# Substitutions in a minibinder against an archaeal nuclease domain

The target was an archaeal Phage-Barnase-EndoU-ColicinE5/D-RelE like nuclease 3 domain-containing protein.

Target sequence: MDVIIFEVNDKTGRKIRLTKRAWTHIREEHPEIVDPEEIAKVLKMPNKILSSDRDDSVGWYFLYKKERKEYLKVSAKYLNGEGFIITAHHTTKLQ

Starting binder sequence: MMSEKEERRELSRSLNKLEKEVKGPKTKRFAKEIRRAMDNAEDWDRYIYKFYDAIDYLIELIEKENQ

All structures and binding effects described here were predicted by a model, and none was measured experimentally.

## 1. Binder position 7

Tryptophan in place of Glu7 probably impaired binding, according to the prediction. In the binder's first helix, the glutamate had formed a salt bridge with target Arg21. A bulky, neutral indole cannot supply that charge pairing, which may explain why the variant could not be placed confidently on the target. The starting design remained the current lead.

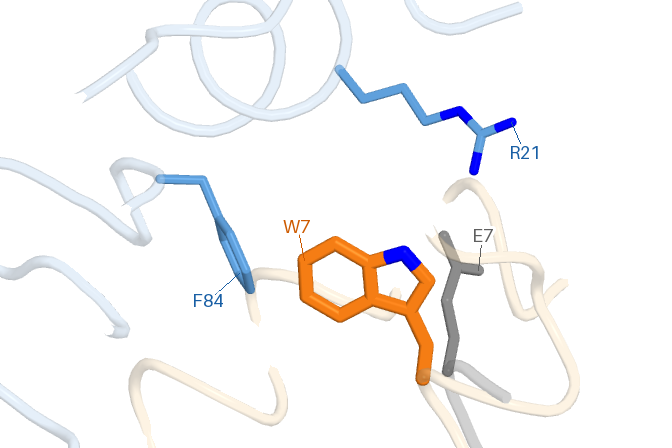
Tryptophan in place of Glu7 near target Arg21 and Phe84, with the old side chain gray, the new one orange and target residues blue. Throughout, dashed lines are the polar contacts of just the one model drawn; only those that persist from model to model count as bonds in the text.

## 2. Binder positions 21 and 48

Tyrosine in place of Glu21, with valine in place of Ile48, was predicted to leave the binder far better able to bind. Tyr21, in the first helix, gave up a salt bridge to target Arg54 but still packed against it, as aromatic rings often do with arginine. In the third helix, Val48 settled against target Arg21, which isoleucine had only grazed. Binder Asp53 also gained a hydrogen bond to target Thr87, and binder Glu60 a salt bridge to target Lys73. Both substitutions passed into the current lead, their separate contributions unresolved.

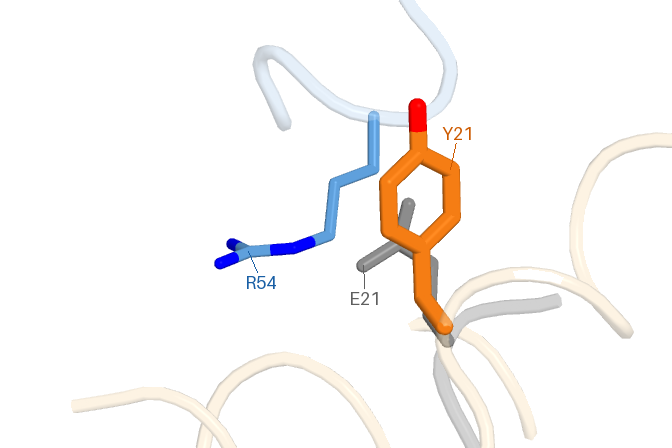
Tyrosine in place of Glu21, beside target Arg54.

## 3. Binder positions 46 and 63

For aspartate in place of Arg46 and glutamine in place of Glu63, both in the third helix, the model expected binding to fall sharply. Arg46 had lain at the edge of contact with target Glu28, while Glu63 had hydrogen-bonded to target Ser52 and paired with Arg54. No reliable complex emerged. Repulsion from Glu28 or loss of the charge pair could have been responsible, and neither substitution was kept.

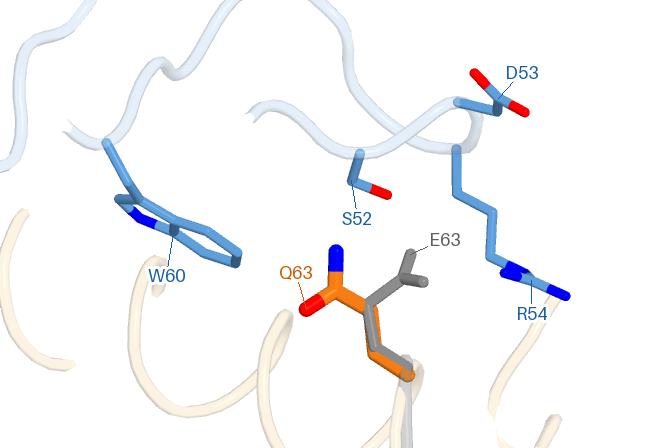
Glutamine in place of Glu63, overlaid on the earlier pose near target Ser52, Asp53, Arg54 and Trp60.

## 4. Binder position 57

Taken alone, arginine in place of Tyr57 gave a design predicted to bind more tightly than the current lead. Neither side chain made steady contact with the target from this third-helix position. Binder Lys50 gained packing against target His25, while binder Ile59 and Glu63 lost some of theirs, so the contacts offered no clear explanation. Arg57 was carried forward.

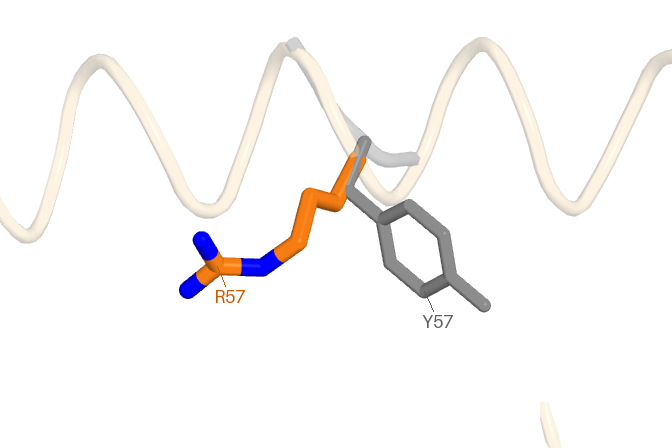
Arginine in place of Tyr57, with no target residue near enough to be drawn.

## 5. Binder positions 7 and 10

The design with glutamine in place of Glu7 and lysine in place of Glu10 was set against the current lead, and its predicted binding was far inferior. These first-helix glutamates had formed salt bridges with target Arg21 and Lys77, respectively. Gln7 found no steady partner, Lys10 merely brushed target Leu79, and binder Ser14 lost its hydrogen bond to Lys77. This basic stretch of the target seemed to favor acidic partners, and the pair was discarded.

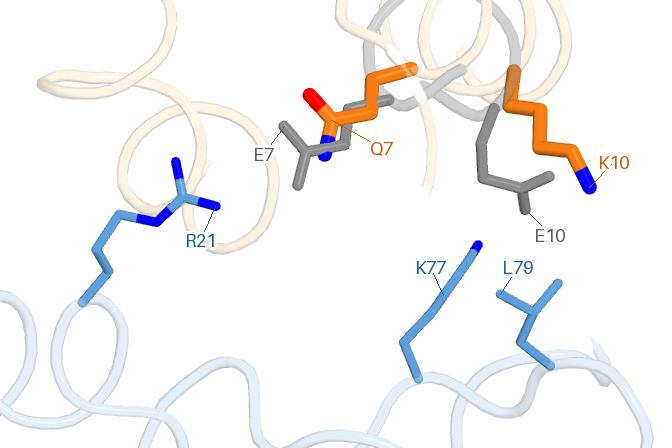
Lysine in place of Glu10 and glutamine in place of Glu7, with target Arg21, Lys77 and Leu79.

## 6. Binder position 63

Leucine in place of Glu63 probably made little difference to modelled binding. The hydrogen bond to target Ser52 and salt bridge to Arg54 gave way to packing against Ser52 and Trp60, and binder Ile59 and Glu60 packed more extensively too. Nonpolar contact may have offset the lost polar interactions, suggesting that a charge was not essential here. The current lead retained Glu63.

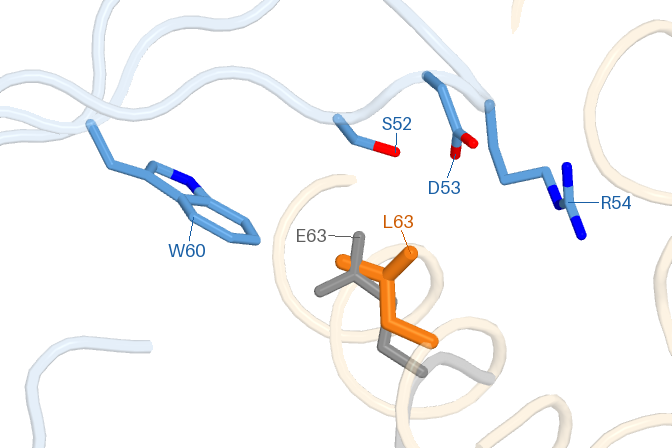
Leucine in place of Glu63, among target Ser52, Asp53, Arg54 and Trp60.

## 7. Binder positions 14 and 53

Tyrosine in place of Ser14, with methionine in place of Asp53, was predicted to leave the binder much less able to bind. Ser14 had hydrogen-bonded to target Lys77, and Asp53, midway along the third helix, to target His25 and Thr87. The binding arrangement became uncertain. Methionine could not reproduce the carboxylate's bonds, and tyrosine may have been too large for the serine's site. Both were set aside.

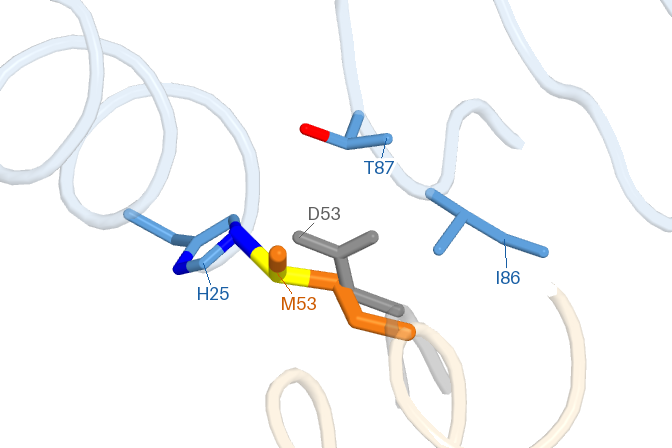
Methionine in place of Asp53, with target His25, Ile86 and Thr87.

## 8. Binder positions 52 and 53

For valine in place of Tyr52 and glycine in place of Asp53, the model expected a steep fall in binding. Tyr52 had covered the target's hydrophobic strand residues Phe84 and Ile86, next to Asp53's bonds with target His25 and Thr87. Shrinking both side chains presumably stripped away packing and polar contact together, and glycine may also have loosened the helix. The variant had no dependable placement and was dropped.

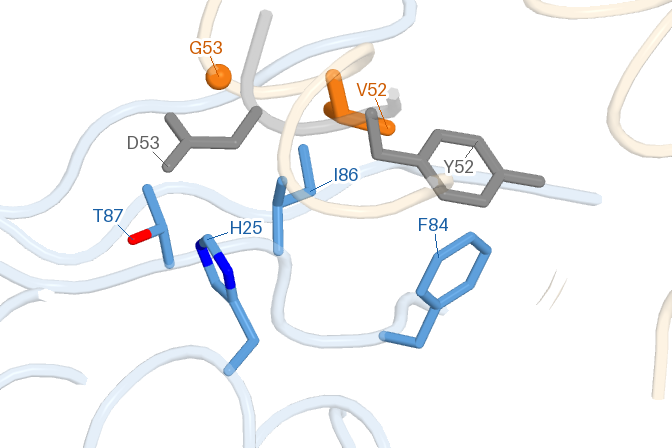
Glycine in place of Asp53 and valine in place of Tyr52, opposite target His25, Phe84, Ile86 and Thr87.

## 9. Binder positions 18 and 48

With methionine in place of both Leu18 and Val48, the design was expected to bind far less tightly than the current lead. Met18, in the first helix, kept leucine's contact with target Arg54 and added Asp55, but Met48 scarcely reached target Arg21. Binder Glu10 lost its salt bridge to target Lys77, which now lay near the like charge of binder Lys17. The longer side chains may have shifted the fit unfavorably, and neither was retained.

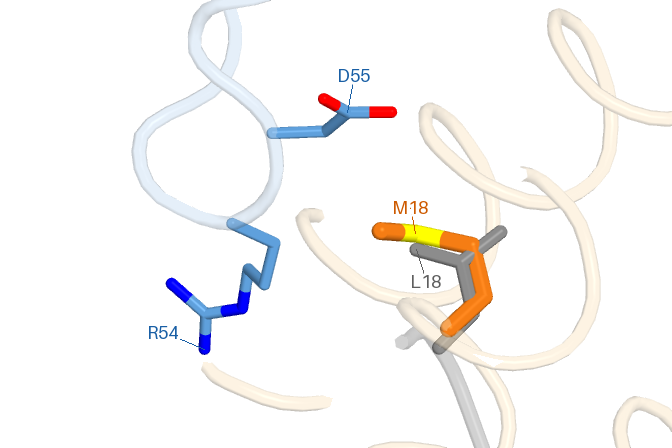
Methionine in place of Leu18, beside target Arg54 and Asp55.

## 10. Binder positions 48 and 60

Arginine in place of Val48 and leucine in place of Glu60 were assessed together against the current lead, and computed binding was greatly inferior. Arg48 made no lasting contact with target Arg21, plausibly because like charges repel, and binder Glu7 lost its salt bridge to that residue. Leu60 touched target Gln95 but could not replace the salt bridge to Lys73. The current lead was unchanged.

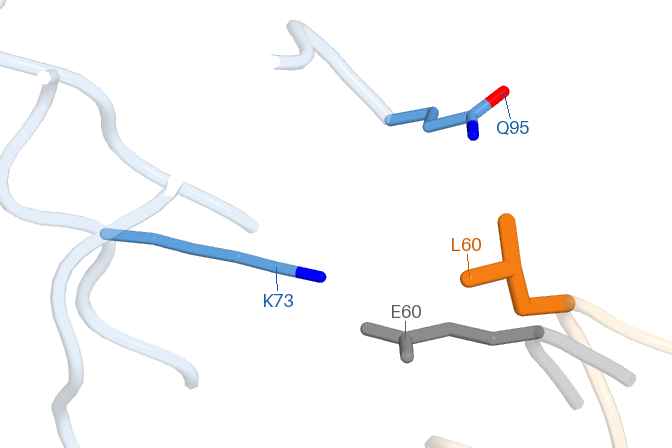
Leucine in place of Glu60, near target Lys73 and Gln95.

## 11. Binder position 18

Phenylalanine in place of Leu18 probably impaired binding severely, as judged by the model. Leucine had rested against Arg54 in a target loop, whereas the variant could not be positioned with confidence. The broad, rigid ring may have crowded that loop or disturbed the binder's own helix packing. Leu18 was kept.

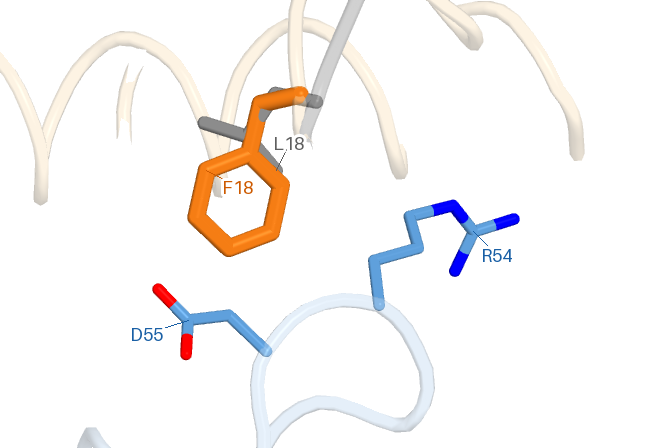
Phenylalanine in place of Leu18, overlaid on the earlier pose beside target Arg54 and Asp55.

## 12. Binder positions 7 and 53

Phenylalanine in place of Glu7, with glutamine in place of Asp53, was predicted to leave the binder far less able to engage the target. The original acids had paired with target Arg21 and with His25 and Thr87, respectively, and no trustworthy complex formed without them. Glutamine can hydrogen-bond but is longer and uncharged. Since an aromatic at position 7 had already fared poorly alone, the glutamine's share was unclear. Neither substitution was adopted.

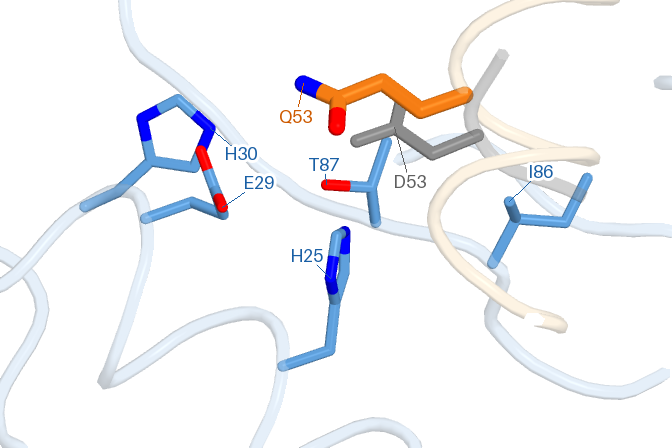
Glutamine in place of Asp53, near target His25, Glu29, His30, Ile86 and Thr87.

## 13. Binder positions 50 and 53

For tyrosine in place of Lys50 and valine in place of Asp53, the model expected binding to drop substantially. Lys50 had packed against target His25 and formed salt bridges with Glu28 and Glu29 on the same target helix. Tyrosine lacked its charge and valine lacked aspartate's hydrogen-bonding groups, which may explain why the complex was left uncertain. The current lead stood.

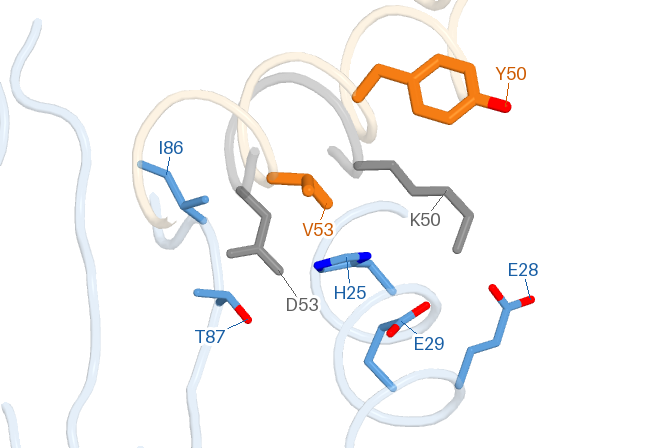
Valine in place of Asp53 and tyrosine in place of Lys50, overlaid on the earlier pose with target His25, Glu28, Glu29, Ile86 and Thr87.

## 14. Binder positions 21 and 53

With alanine in place of Tyr21 and methionine in place of Asp53, the design was expected to bind much less tightly than the current lead. Ala21 still touched target Arg54, though with a far smaller side chain. Met53 packed against target His25 and Ile86 but lacked the hydrogen bonds to His25 and Thr87. Binder Glu7 and Lys17 also lost their salt bridges. New contacts elsewhere apparently did not compensate, and the pair was not kept.

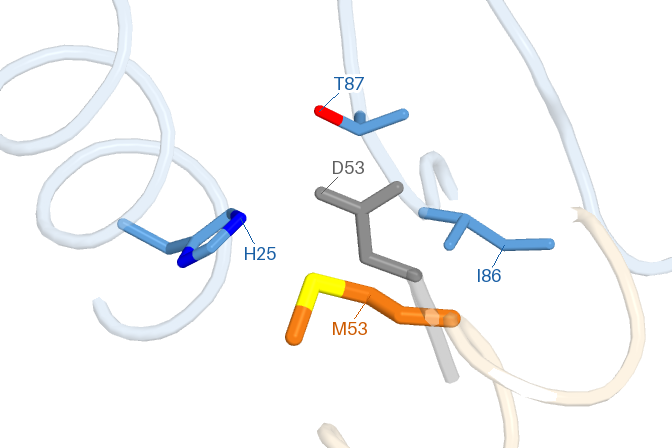
Methionine in place of Asp53, beside target His25, Ile86 and Thr87.

## 15. Binder positions 17 and 62

The design with proline in place of Lys17 and tyrosine in place of Ile62 was compared with the current lead, and its predicted binding was far inferior. Lys17 had formed a salt bridge with target Asp55, while Ile62 had only skimmed target Arg54. Proline removed the charge and probably distorted the first helix, and tyrosine added bulk to the third. No convincing arrangement resulted, and both were discarded.

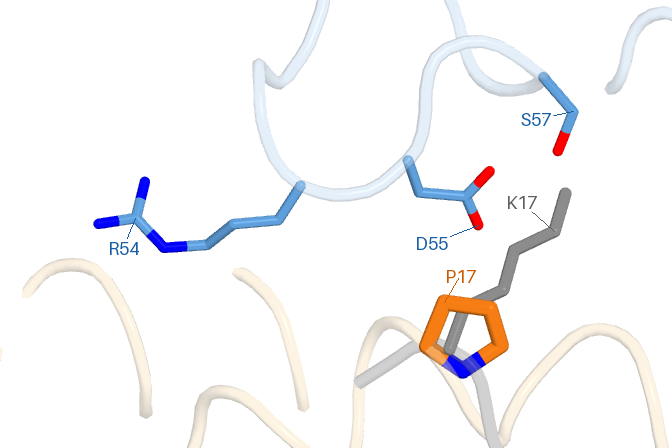
Proline in place of Lys17, overlaid on the earlier pose near target Arg54, Asp55 and Ser57.

## 16. Binder position 48

Isoleucine in place of Val48, restoring the starting residue, probably weakened binding in the model. Both side chains packed against target Arg21, but with isoleucine, binder Met1, Met2 and Glu10 lost packing contacts while the far end of the third helix gained some. The extra carbon may have tilted the binder, suggesting that valine had contributed to the gain in design 2. Val48 stayed.

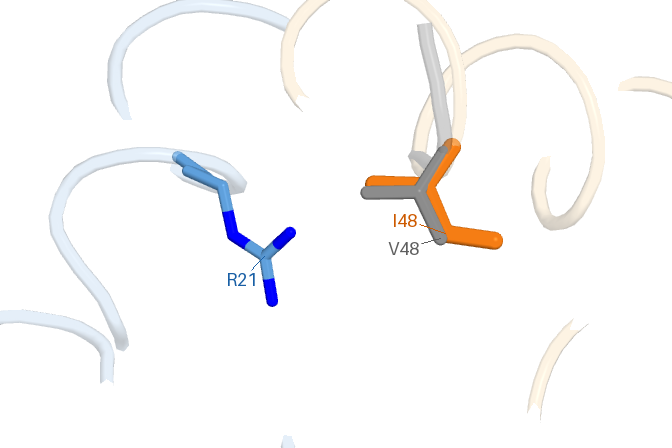
Isoleucine in place of Val48, against target Arg21.

## 17. Binder positions 62 and 63

Valine in place of Ile62, with aspartate in place of Glu63, was predicted to leave the binder better able to bind. Val62 remained marginal to target Arg54. Asp63 preserved the hydrogen bond to target Ser52 and salt bridge to Arg54, and now packed against Ser52. Binder Ile59 gained contact with target Asp55 and Val58, and binder Glu60 with target Trp60. The shorter side chains may jointly have let the helix sit closer, and both were carried forward.

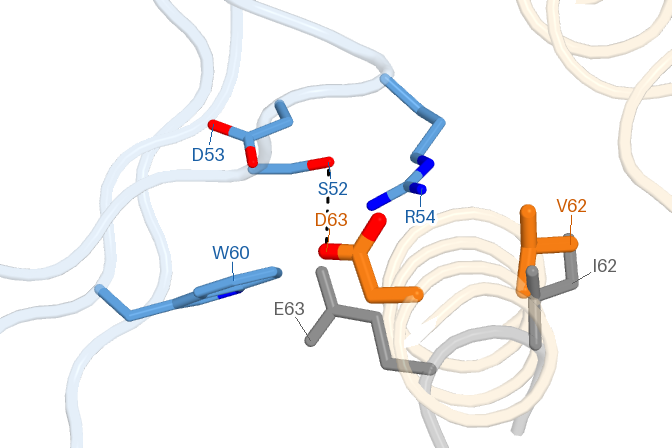
Aspartate in place of Glu63 and valine in place of Ile62, with target Ser52, Asp53, Arg54 and Trp60.

## The final design and the target's preferences

Design 17 was the best overall, combining Tyr21, Val48, Arg57, Val62 and Asp63. Its interface was modelled confidently, and its predicted binding far exceeded that of the starting design.

Final binder sequence: MMSEKEERRELSRSLNKLEKYVKGPKTKRFAKEIRRAMDNAEDWDRYVYKFYDAIDRLIELVDKENQ

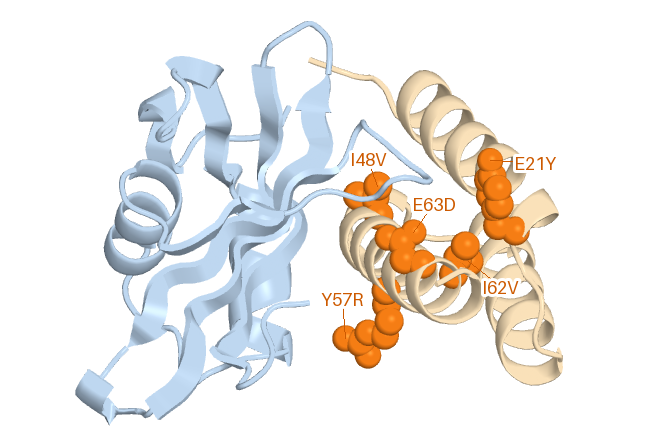
The final complex, with the target pale blue, the binder pale orange and side chains that differ from the start as orange spheres.

The predictions favored an interface carried mainly by the binder's third helix. Its Tyr49 and Tyr52 covered target Phe84 and Ile86, while its Asp56 and Ile59 engaged target Trp60, although of these binder residues only Tyr52 was varied. Binder Asp53 hydrogen-bonded to target His25 and Thr87. Every design replacing it fared much worse, though each carried a second substitution.

Around this center, the predictions favored complementary charge: binder acids at positions 7 and 45 for target Arg21, at 10 for Lys77 and at 60 for Lys73, with lysine at 50 for target Glu28 and Glu29. A compact valine suited position 48. The target's Arg54 loop was best served by binder Leu18, Tyr21 and the short Val62 and Asp63 pair, although position 63 also tolerated leucine. Binder Arg57 helped without steady target contact.

The predictions argued against aromatics at binder positions 7 and 18 and larger side chains at 48. On the less direct evidence of paired substitutions, they also disfavored proline in the first helix, positive charge facing target Arg21 or Lys77, and loss of the binder's aspartate at position 53.